Designing a minibinder against ethanolamine kinase

The target is ethanolamine kinase from jawed vertebrates (Gnathostomata), possibly a single domain of the enzyme that phosphorylates ethanolamine.

Target sequence: MIEGERAQGVSELDFSMYPPKELQLEWLKSYLEVFKECSGCEPMVTDLEVLKLYVQVNKFALASHFSWGLWAVLQARYSTIDFDFLRYASERFKQYFKMKDEILALQLPS

The site is mostly helical and rich in aromatic and aliphatic side chains, with several glutamates alongside. An 85-residue minibinder meets it with its first two helices and a C-terminal loop.

Starting binder: RSRRSRFRRSAKAIYDARDKTRSSLRRRFKKNRAVFAGVVAIVTGDEDARRRALDSDDIDEVFDSFLKKYGGPAFPLFFFFHFFF

The two are predicted to dock like this:
């Protein structure tokens, strides 16, 4: 699959991808309500459930930067597509390291 | 339109795409075991899980086990971060 390369210059301007924590929590509550309704579960959503999802989602967001960075390095080695994969990898790894300490310090609520 | 209504519409779209998301992630991780292992390491913090993701003969079983334990409501959202970050 070669659909994984995101070469667009939208990453630097997209504040919809980086809302304040409070807005993230509000969106995640709505998401969990929909998720439970659609999967046939009781639709009540607790603050604890939202915080657990917040931690999981942010770890996945960090992993996405790693995933795209490593994938781009592999494409630079083996792809015939005319695209600067190494620059893309550098940008994704830069974002990964920028976020890493904060995200891995997040604790799951007990 | 209200913010809650807008959030719920986007959430429904992500939920409706969940099976496509799972299939797309499986396909990508099968092509790139090192990528999959790295994702597992970051999400789980578990070196044994990372090693299995890298080396196991049955990648589908390892992927399904990973999603069962760590996916839940979070995994449909991973596709969006994978696409938009």
């Amino acid at each position: 699959m070669i659909e994984g390369e995101r070469a667009q210059g939208v990453s630097e301007l997209d504040f919809s991808m980086y809302p304040p924590k409070e807005l993230q929590l509000e969106w995640l509550k709505s998401y969990l309500e929909v998720f439970k309704e659609c999967s046939g579960c009781e639709p009540m959503v607790t603050d604890l459930e939202v915080l657990k999802l917040y931690v999981q989602v942010n770890k996945f967001a960090l992993a996405s930067h790693f995933s795209w960075g490593l994938w781009a390095v592999l494409q630079a080695r083996y792809s015939t597509i005319d695209f600067d994969f190494l620059r893309y990898a550098s940008e994704r790894f830069k974002q990964y390291f920028k976020m890493k300490d904060e995200i891995l310090a997040l604790q799951l609520p007990s | 339109r209200s913010r809650r209504s807008r959030f719920r519409r986007s959430a429904k779209a992500i939920y409706d795409a969940r099976d496509k998301t799972r299939s797309s992630l499986r396909r990508r991780f099968k092509k790139n075991r090192a990528v999959f292992a790295g994702v597992v390491a970051i999400v789980t913090g578990d070196e044994d899980a990372r090693r299995r993701a890298l080396d196991s003969d049955d990648i589908d079983e390892v992927f399904d086990s990973f999603l069962k334990k760590y996916g839940g409501p979070a995994f449909p959202l991973f596709f969006f971060f994978h696409f938009f970050f």

Every structure and every effect on binding described here comes from a computer model, with nothing measured. Each variant is built on the best design so far and compared with it, and all substitutions are in the binder.

1. Is the R8K+R27F variant worth synthesizing for tighter binding? Prediction: probably not; binding looks unchanged. In the binder's first helix, Arg8 forms salt bridges with the target's Glu33 and Glu37 and rests against Val34. Lysine, also long and positively charged, keeps these contacts. Binder position 27 makes no lasting contact with the target as either arginine or phenylalanine. Neither substitution is kept.

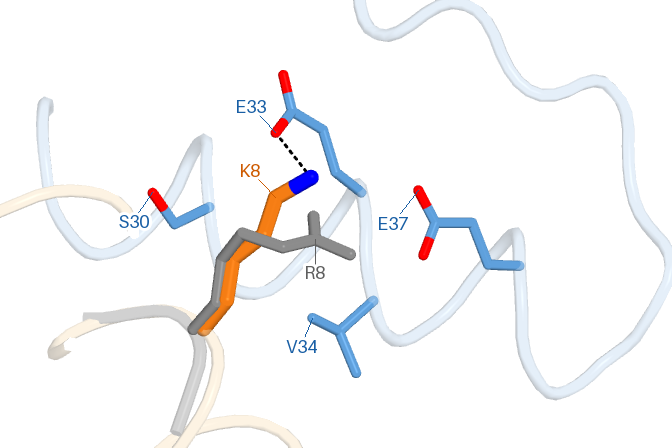
R8K beside the target's Glu33, Val34 and Glu37, with the old side chain gray, the new one orange and target residues blue. In every panel, a dashed line is a polar contact in that particular model; the description keeps to bonds found in a majority of the models.

2. Does the S10Q+V35A variant hold on to the target more tightly? Prediction: seemingly yes. In the first helix, Gln10 preserves the hydrogen bond from Ser10 to the target's Trp27. In the second, Val35 lies against the target's Ser67, Leu70 and Trp71, whereas the smaller alanine only grazes Phe66, Ser67 and Leu70. Elsewhere, binder Tyr15 gains contact with target Ser39, and binder His82 loses a backbone hydrogen bond to target Trp68. These contacts do not clearly explain the gain, and neither substitution can be credited alone. Both are carried forward.

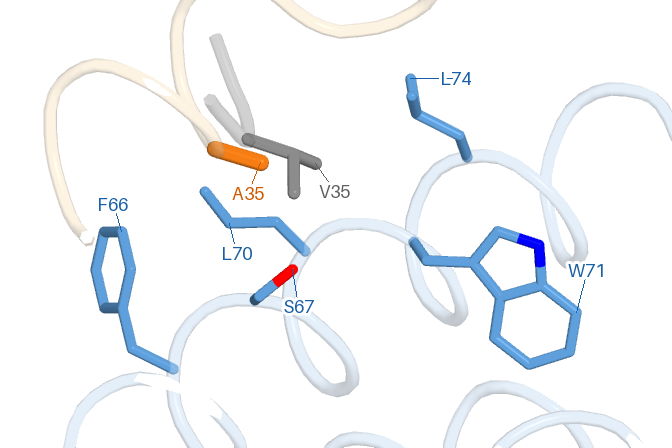
V35A with the target's Phe66, Ser67, Leu70 and Trp71.

3. Does I42K strengthen binding to the target? Prediction: no, binding gets much weaker. Ile42, in the binder's second helix, nestles among the target's Leu62, Ala63, Phe66 and Tyr96. Lysine merely brushes Ala63 and Phe66, and the binder shifts position. A charged side chain probably suits this hydrophobic patch poorly, since it gives up water without finding a partner. Isoleucine stays.

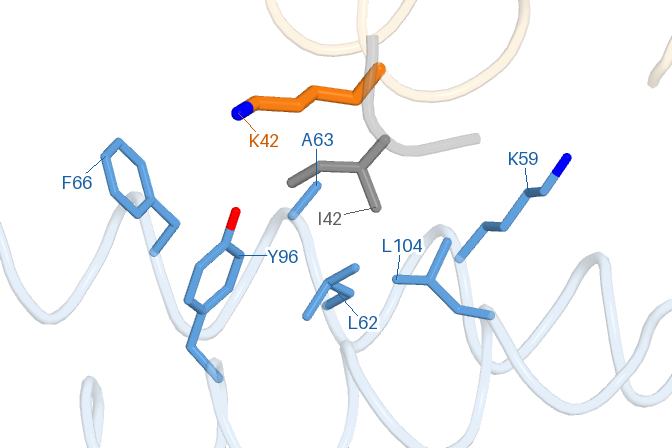
I42K among the target's Leu62, Ala63, Phe66 and Tyr96.

4. Does R8T weaken or strengthen binding? Prediction: neither; it is steady. Threonine still touches the target's Val34, but it is short and uncharged, and the salt bridges to Glu33 and Glu37 disappear. Binder Lys12 also loses contact with Val34. The bridges apparently add little, perhaps because water competes well for these charges. The substitution is not adopted.

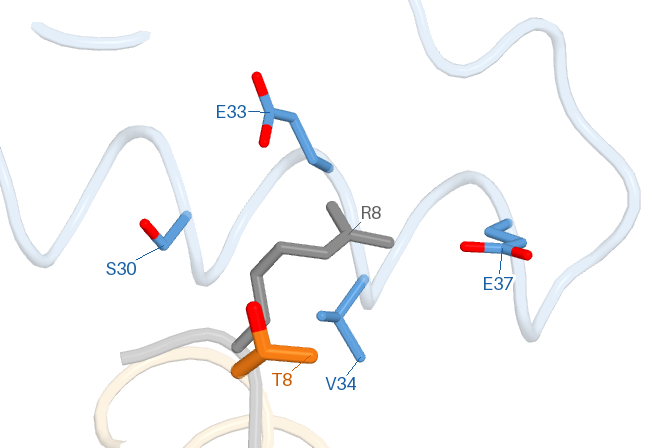
R8T near the target's Glu33, Val34 and Glu37.

5. What does P76R+F85Y do to the strength of the complex? Prediction: it weakens it. Both positions lie in the binder's C-terminal loop. Pro76 only skims the target's Tyr31 and Phe35, while arginine settles against Phe35. Binder Phe85 rests on the target's Phe15 and Tyr18, but tyrosine leaves them and hardly reaches Leu13. Lost aromatic packing or the loss of proline's rigidity could be responsible, and this pairing cannot separate them. Both substitutions are dropped.

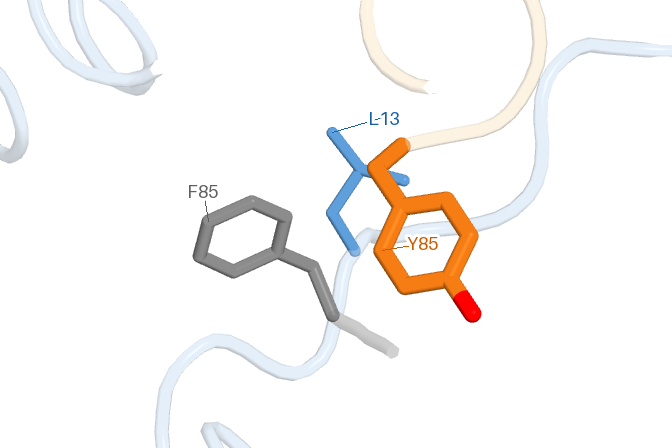
F85Y near the target's Leu13, with the old binder laid onto the new pose.

6. Does R3A undermine what the best design so far does well against the target? Prediction: no, it keeps pace. Near the start of the first helix, Arg3 leans on the target's Leu23 and forms a salt bridge with Glu26. Alanine does neither, while binder Phe81 gains contact with target Ala61. As at position 8, the charge pair seems dispensable. With nothing gained overall, Arg3 remains.

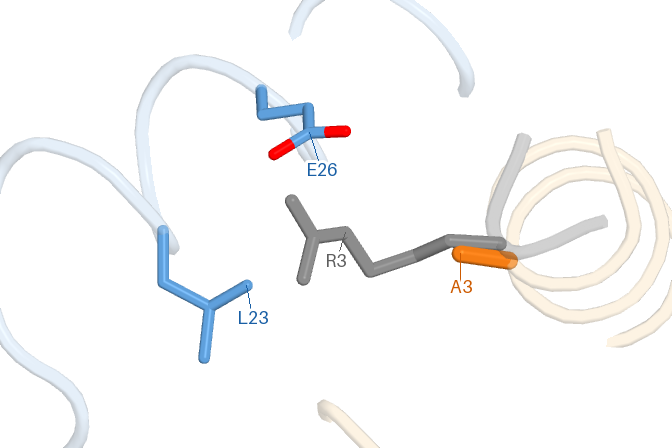
R3A beside the target's Leu23 and Glu26.

7. Is the I42S variant worth making if the goal is tighter binding? Prediction: no, it probably binds worse. Small, polar serine keeps contact with the target's Ala63 but loses Leu62, Phe66 and Tyr96, and the binder moves. Its Phe81 and His82 gain backbone hydrogen bonds to the target's Ser64 and Trp68, respectively, which apparently cannot make up for the emptied hydrophobic patch. Ile42 is retained.

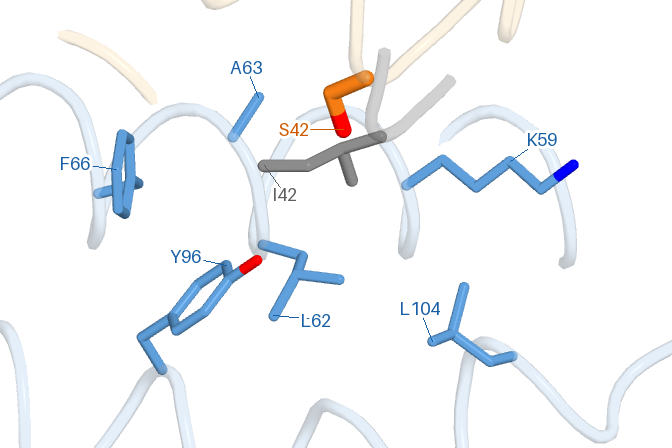
I42S with the target's Leu62, Ala63, Phe66 and Tyr96.

8. Does the P76W variant hold the target more tightly? Prediction: seemingly not; its grip loosens. Tryptophan presses against the target's Phe35, which proline hardly touches, but the binder repositions and its Phe85 leaves the target's Tyr18. Both replacements of Pro76 add contact with Phe35, yet both occur in variants predicted to be weaker. Proline may therefore matter for shaping the loop, and it stays.

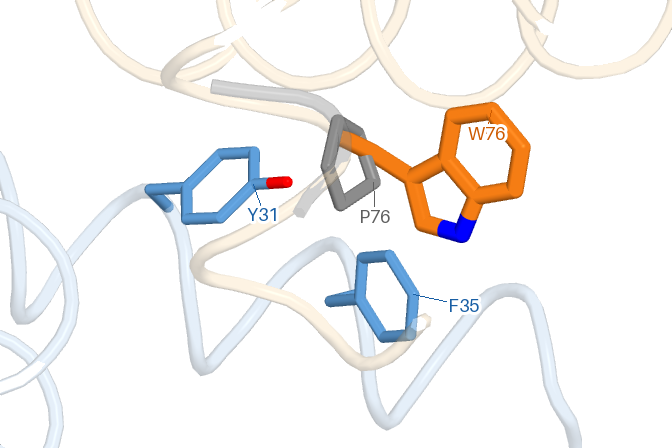
P76W beside the target's Tyr31 and Phe35.

9. Does E47D+R50A strengthen binding? Prediction: no, binding stays about the same. These substitutions shorten an acidic side chain and remove a positive charge in the binder's third helix. Neither position has a persistent contact with the target before or after, which probably explains the indifference. In the loop, binder Phe81 gains the target's Leu28 while binder Phe85 loses Tyr18. The pair is set aside.

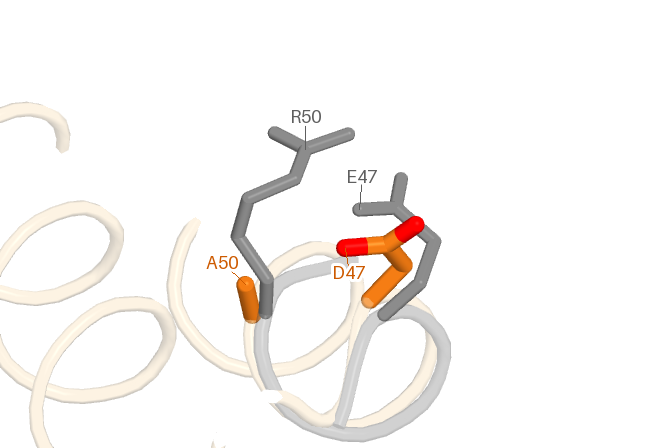
E47D+R50A, with no target residue close enough to draw.

10. Does Y70E weaken or strengthen binding to the target? Prediction: neither; it holds level. Tyr70, in the binder's fourth helix, makes only glancing contact with the target's Gln56 and Phe60, and so does glutamate. Trading an aromatic ring for a negative charge is a big chemical change, but this position seems too peripheral for it to matter. Tyrosine is kept.

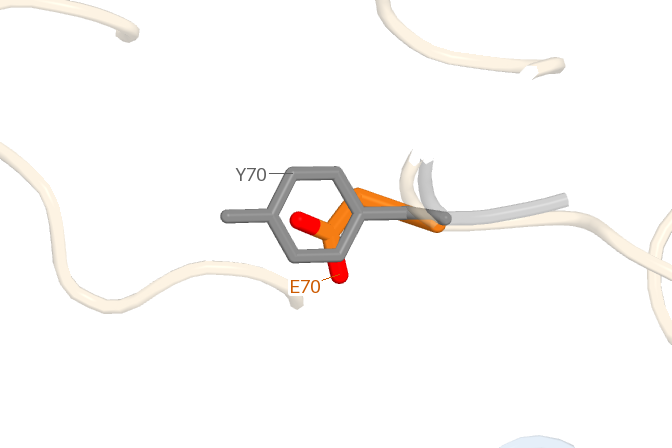
Y70E, with no target residue near enough to be shown.

11. What does R8H+G71T do to the strength of the complex? Prediction: nothing notable. His8 keeps contact with the target's Val34 but gives up the salt bridges to Glu33 and Glu37. Position 71, in the binder's fourth helix, engages the target as neither glycine nor threonine. The binder shifts, and its Tyr15 loses a hydrogen bond to the backbone of target Cys38. Position 8 again looks tolerant, and neither substitution is carried forward.

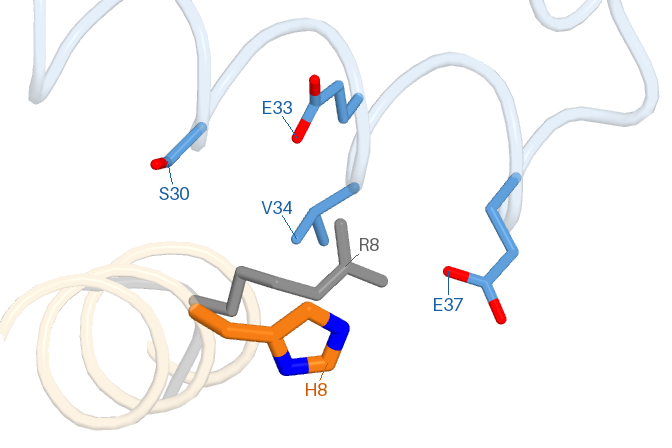
R8H near the target's Glu33, Val34 and Glu37.

12. Does H82G undermine the hold of the best design so far? Prediction: no, it keeps pace. In the binder's loop, His82 touches and hydrogen bonds to the target's Ser64. Glycine has no side chain but bonds to Ser64 through its backbone, while neighbouring Phe81 gains contact with the target's Trp27. The replacement bond may be why the histidine ring is not missed. His82 nevertheless remains.

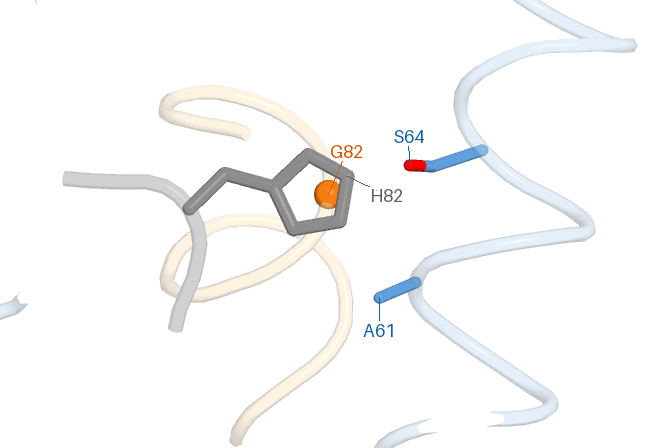
H82G near the target's Ala61 and Ser64, with the old binder laid onto the new pose.

13. Is the F81H variant worth synthesizing for a tighter complex? Prediction: probably not; binding looks much the same. Phe81, also in the binder's loop, sits against the target's Val57, whereas the more polar histidine lies against Tyr18. One modest contact seems to stand in for another, suggesting that this stretch of loop is not firmly seated. The substitution is not kept.

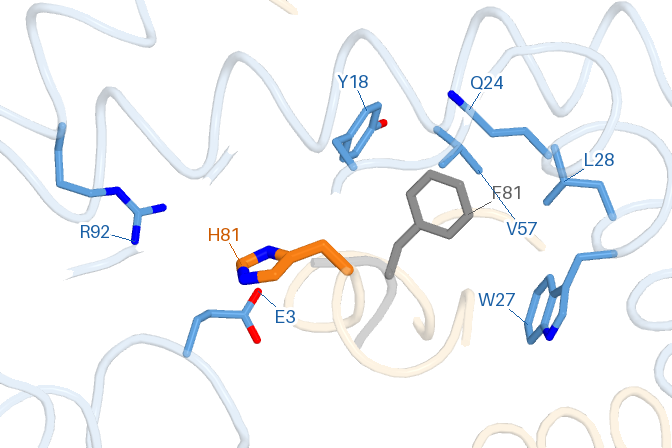
F81H among the target's Tyr18, Gln24, Trp27, Leu28 and Val57.

14. Does the F79D variant hold on to the target more tightly? Prediction: seemingly yes. Phe79, in the binder's loop, has no stable contact with the target. Aspartate hydrogen bonds to the target's Ser64 and Trp68 and also lies against Trp68. Binder Arg28 gains a hydrogen bond to target Ser67, and binder Phe78 reaches target Ala63, although binder Phe85 leaves Tyr18. A carboxylate can accept bonds from a serine hydroxyl and an indole NH, so it plausibly anchors the loop in a way phenylalanine cannot. F79D is carried forward.

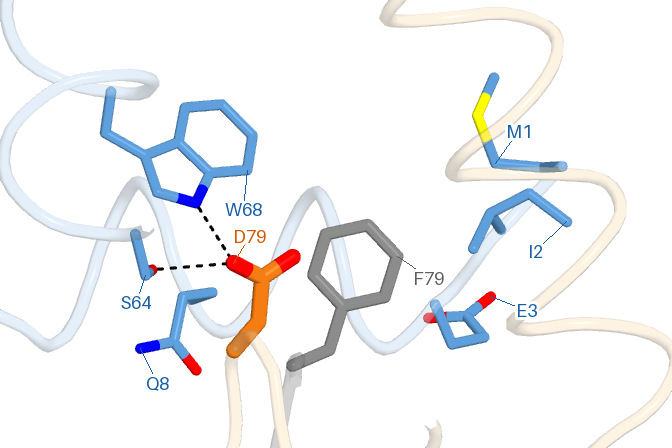
F79D with the target's Ser64 and Trp68.

15. Does I42A strengthen the binder's attachment to the target? Prediction: no, binding gets weaker. Like serine, alanine reaches the target's Ala63 but not Leu62, Phe66 or Tyr96. Because alanine is nonpolar, the result suggests that avoiding polarity is not enough here: the side chain must also fill the space. Ile42 stays.

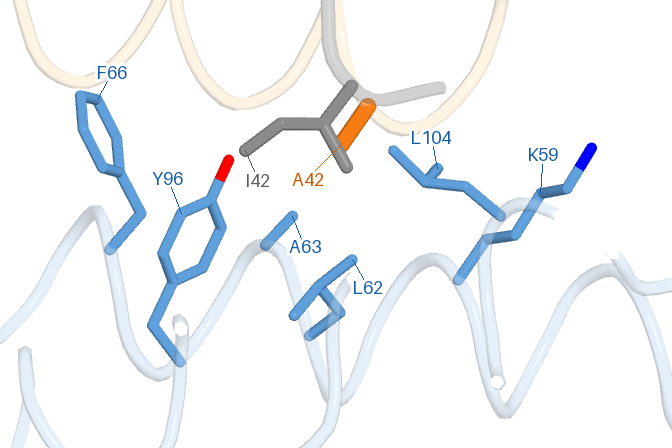
I42A among the target's Leu62, Ala63, Phe66 and Tyr96.

16. Does I42F+F85Y weaken or strengthen binding? Prediction: it weakens it greatly. Phe42 contacts the target's Lys59, Leu62 and Ala63 but loses isoleucine's Phe66 and Tyr96. Binder Phe85, now lying on the target's Pro19, Leu23, Gln24 and Trp27, gives way to a tyrosine on Phe15, Met17 and Tyr18. Binder Phe81 also loses the target's Trp27 and Leu28. A flat ring may fit position 42 poorly, or the rearranged loop may be costly; the effects cannot be separated. Both substitutions are discarded.

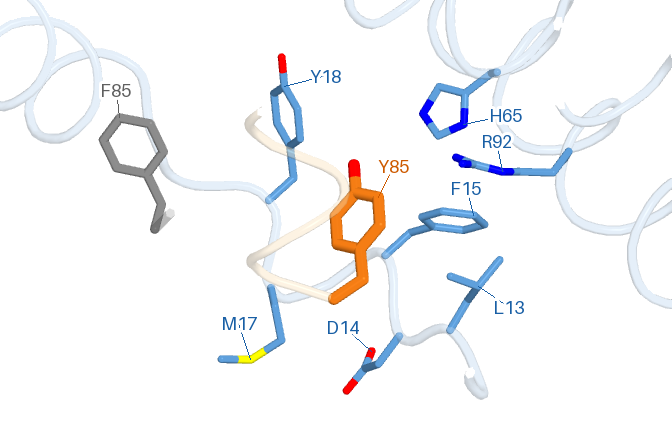
F85Y near the target's Phe15, Met17 and Tyr18, with the old binder laid onto the new pose.

The best design overall is S10Q+V35A+F79D. It is predicted to bind far better than the starting binder, and its modelled interface is confident.

Final binder: RSRRSRFRRQAKAIYDARDKTRSSLRRRFKKNRAAFAGVVAIVTGDEDARRRALDSDDIDEVFDSFLKKYGGPAFPLFDFFHFFF

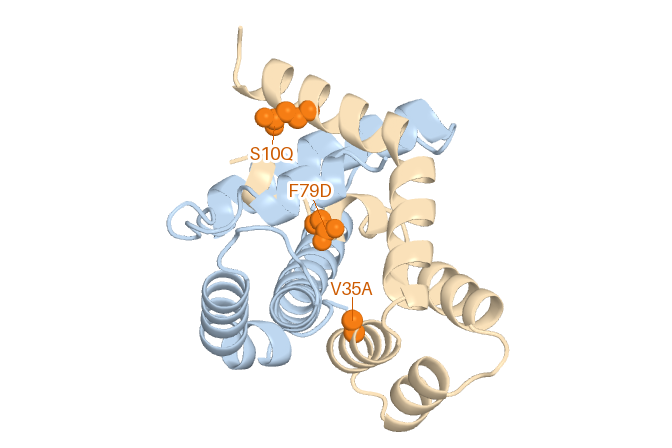
The whole final complex, with the target pale blue, the binder pale orange and side chains that differ from the start as orange spheres.

The predictions favor a branched hydrophobic side chain at binder position 42, where isoleucine spans the target's Leu62, Ala63, Phe66 and Tyr96. They also favor a hydrogen bond acceptor at position 79, with aspartate meeting the target's Ser64 and Trp68. Gln10 and Ala35 are favored as a pair.

Around these, the binder's Phe7, Ala11, Ile14, Tyr15, Pro73 and Leu77 cover the target's Trp27, Tyr31, Val34 and Phe35, though none of them is varied here. Binder Phe81 and Phe85 also converge on target Trp27 in the final model. The tolerance seen at positions 81 and 82 predates Asp79 and may no longer hold.

The salt bridges from binder positions 3 and 8 look individually optional, and changes away from the interface bring no predicted gain. The predictions argue against small or charged residues at position 42 and against replacing Pro76 with a bulky side chain. Phe42 and Tyr85 also call for caution, although neither is tested alone.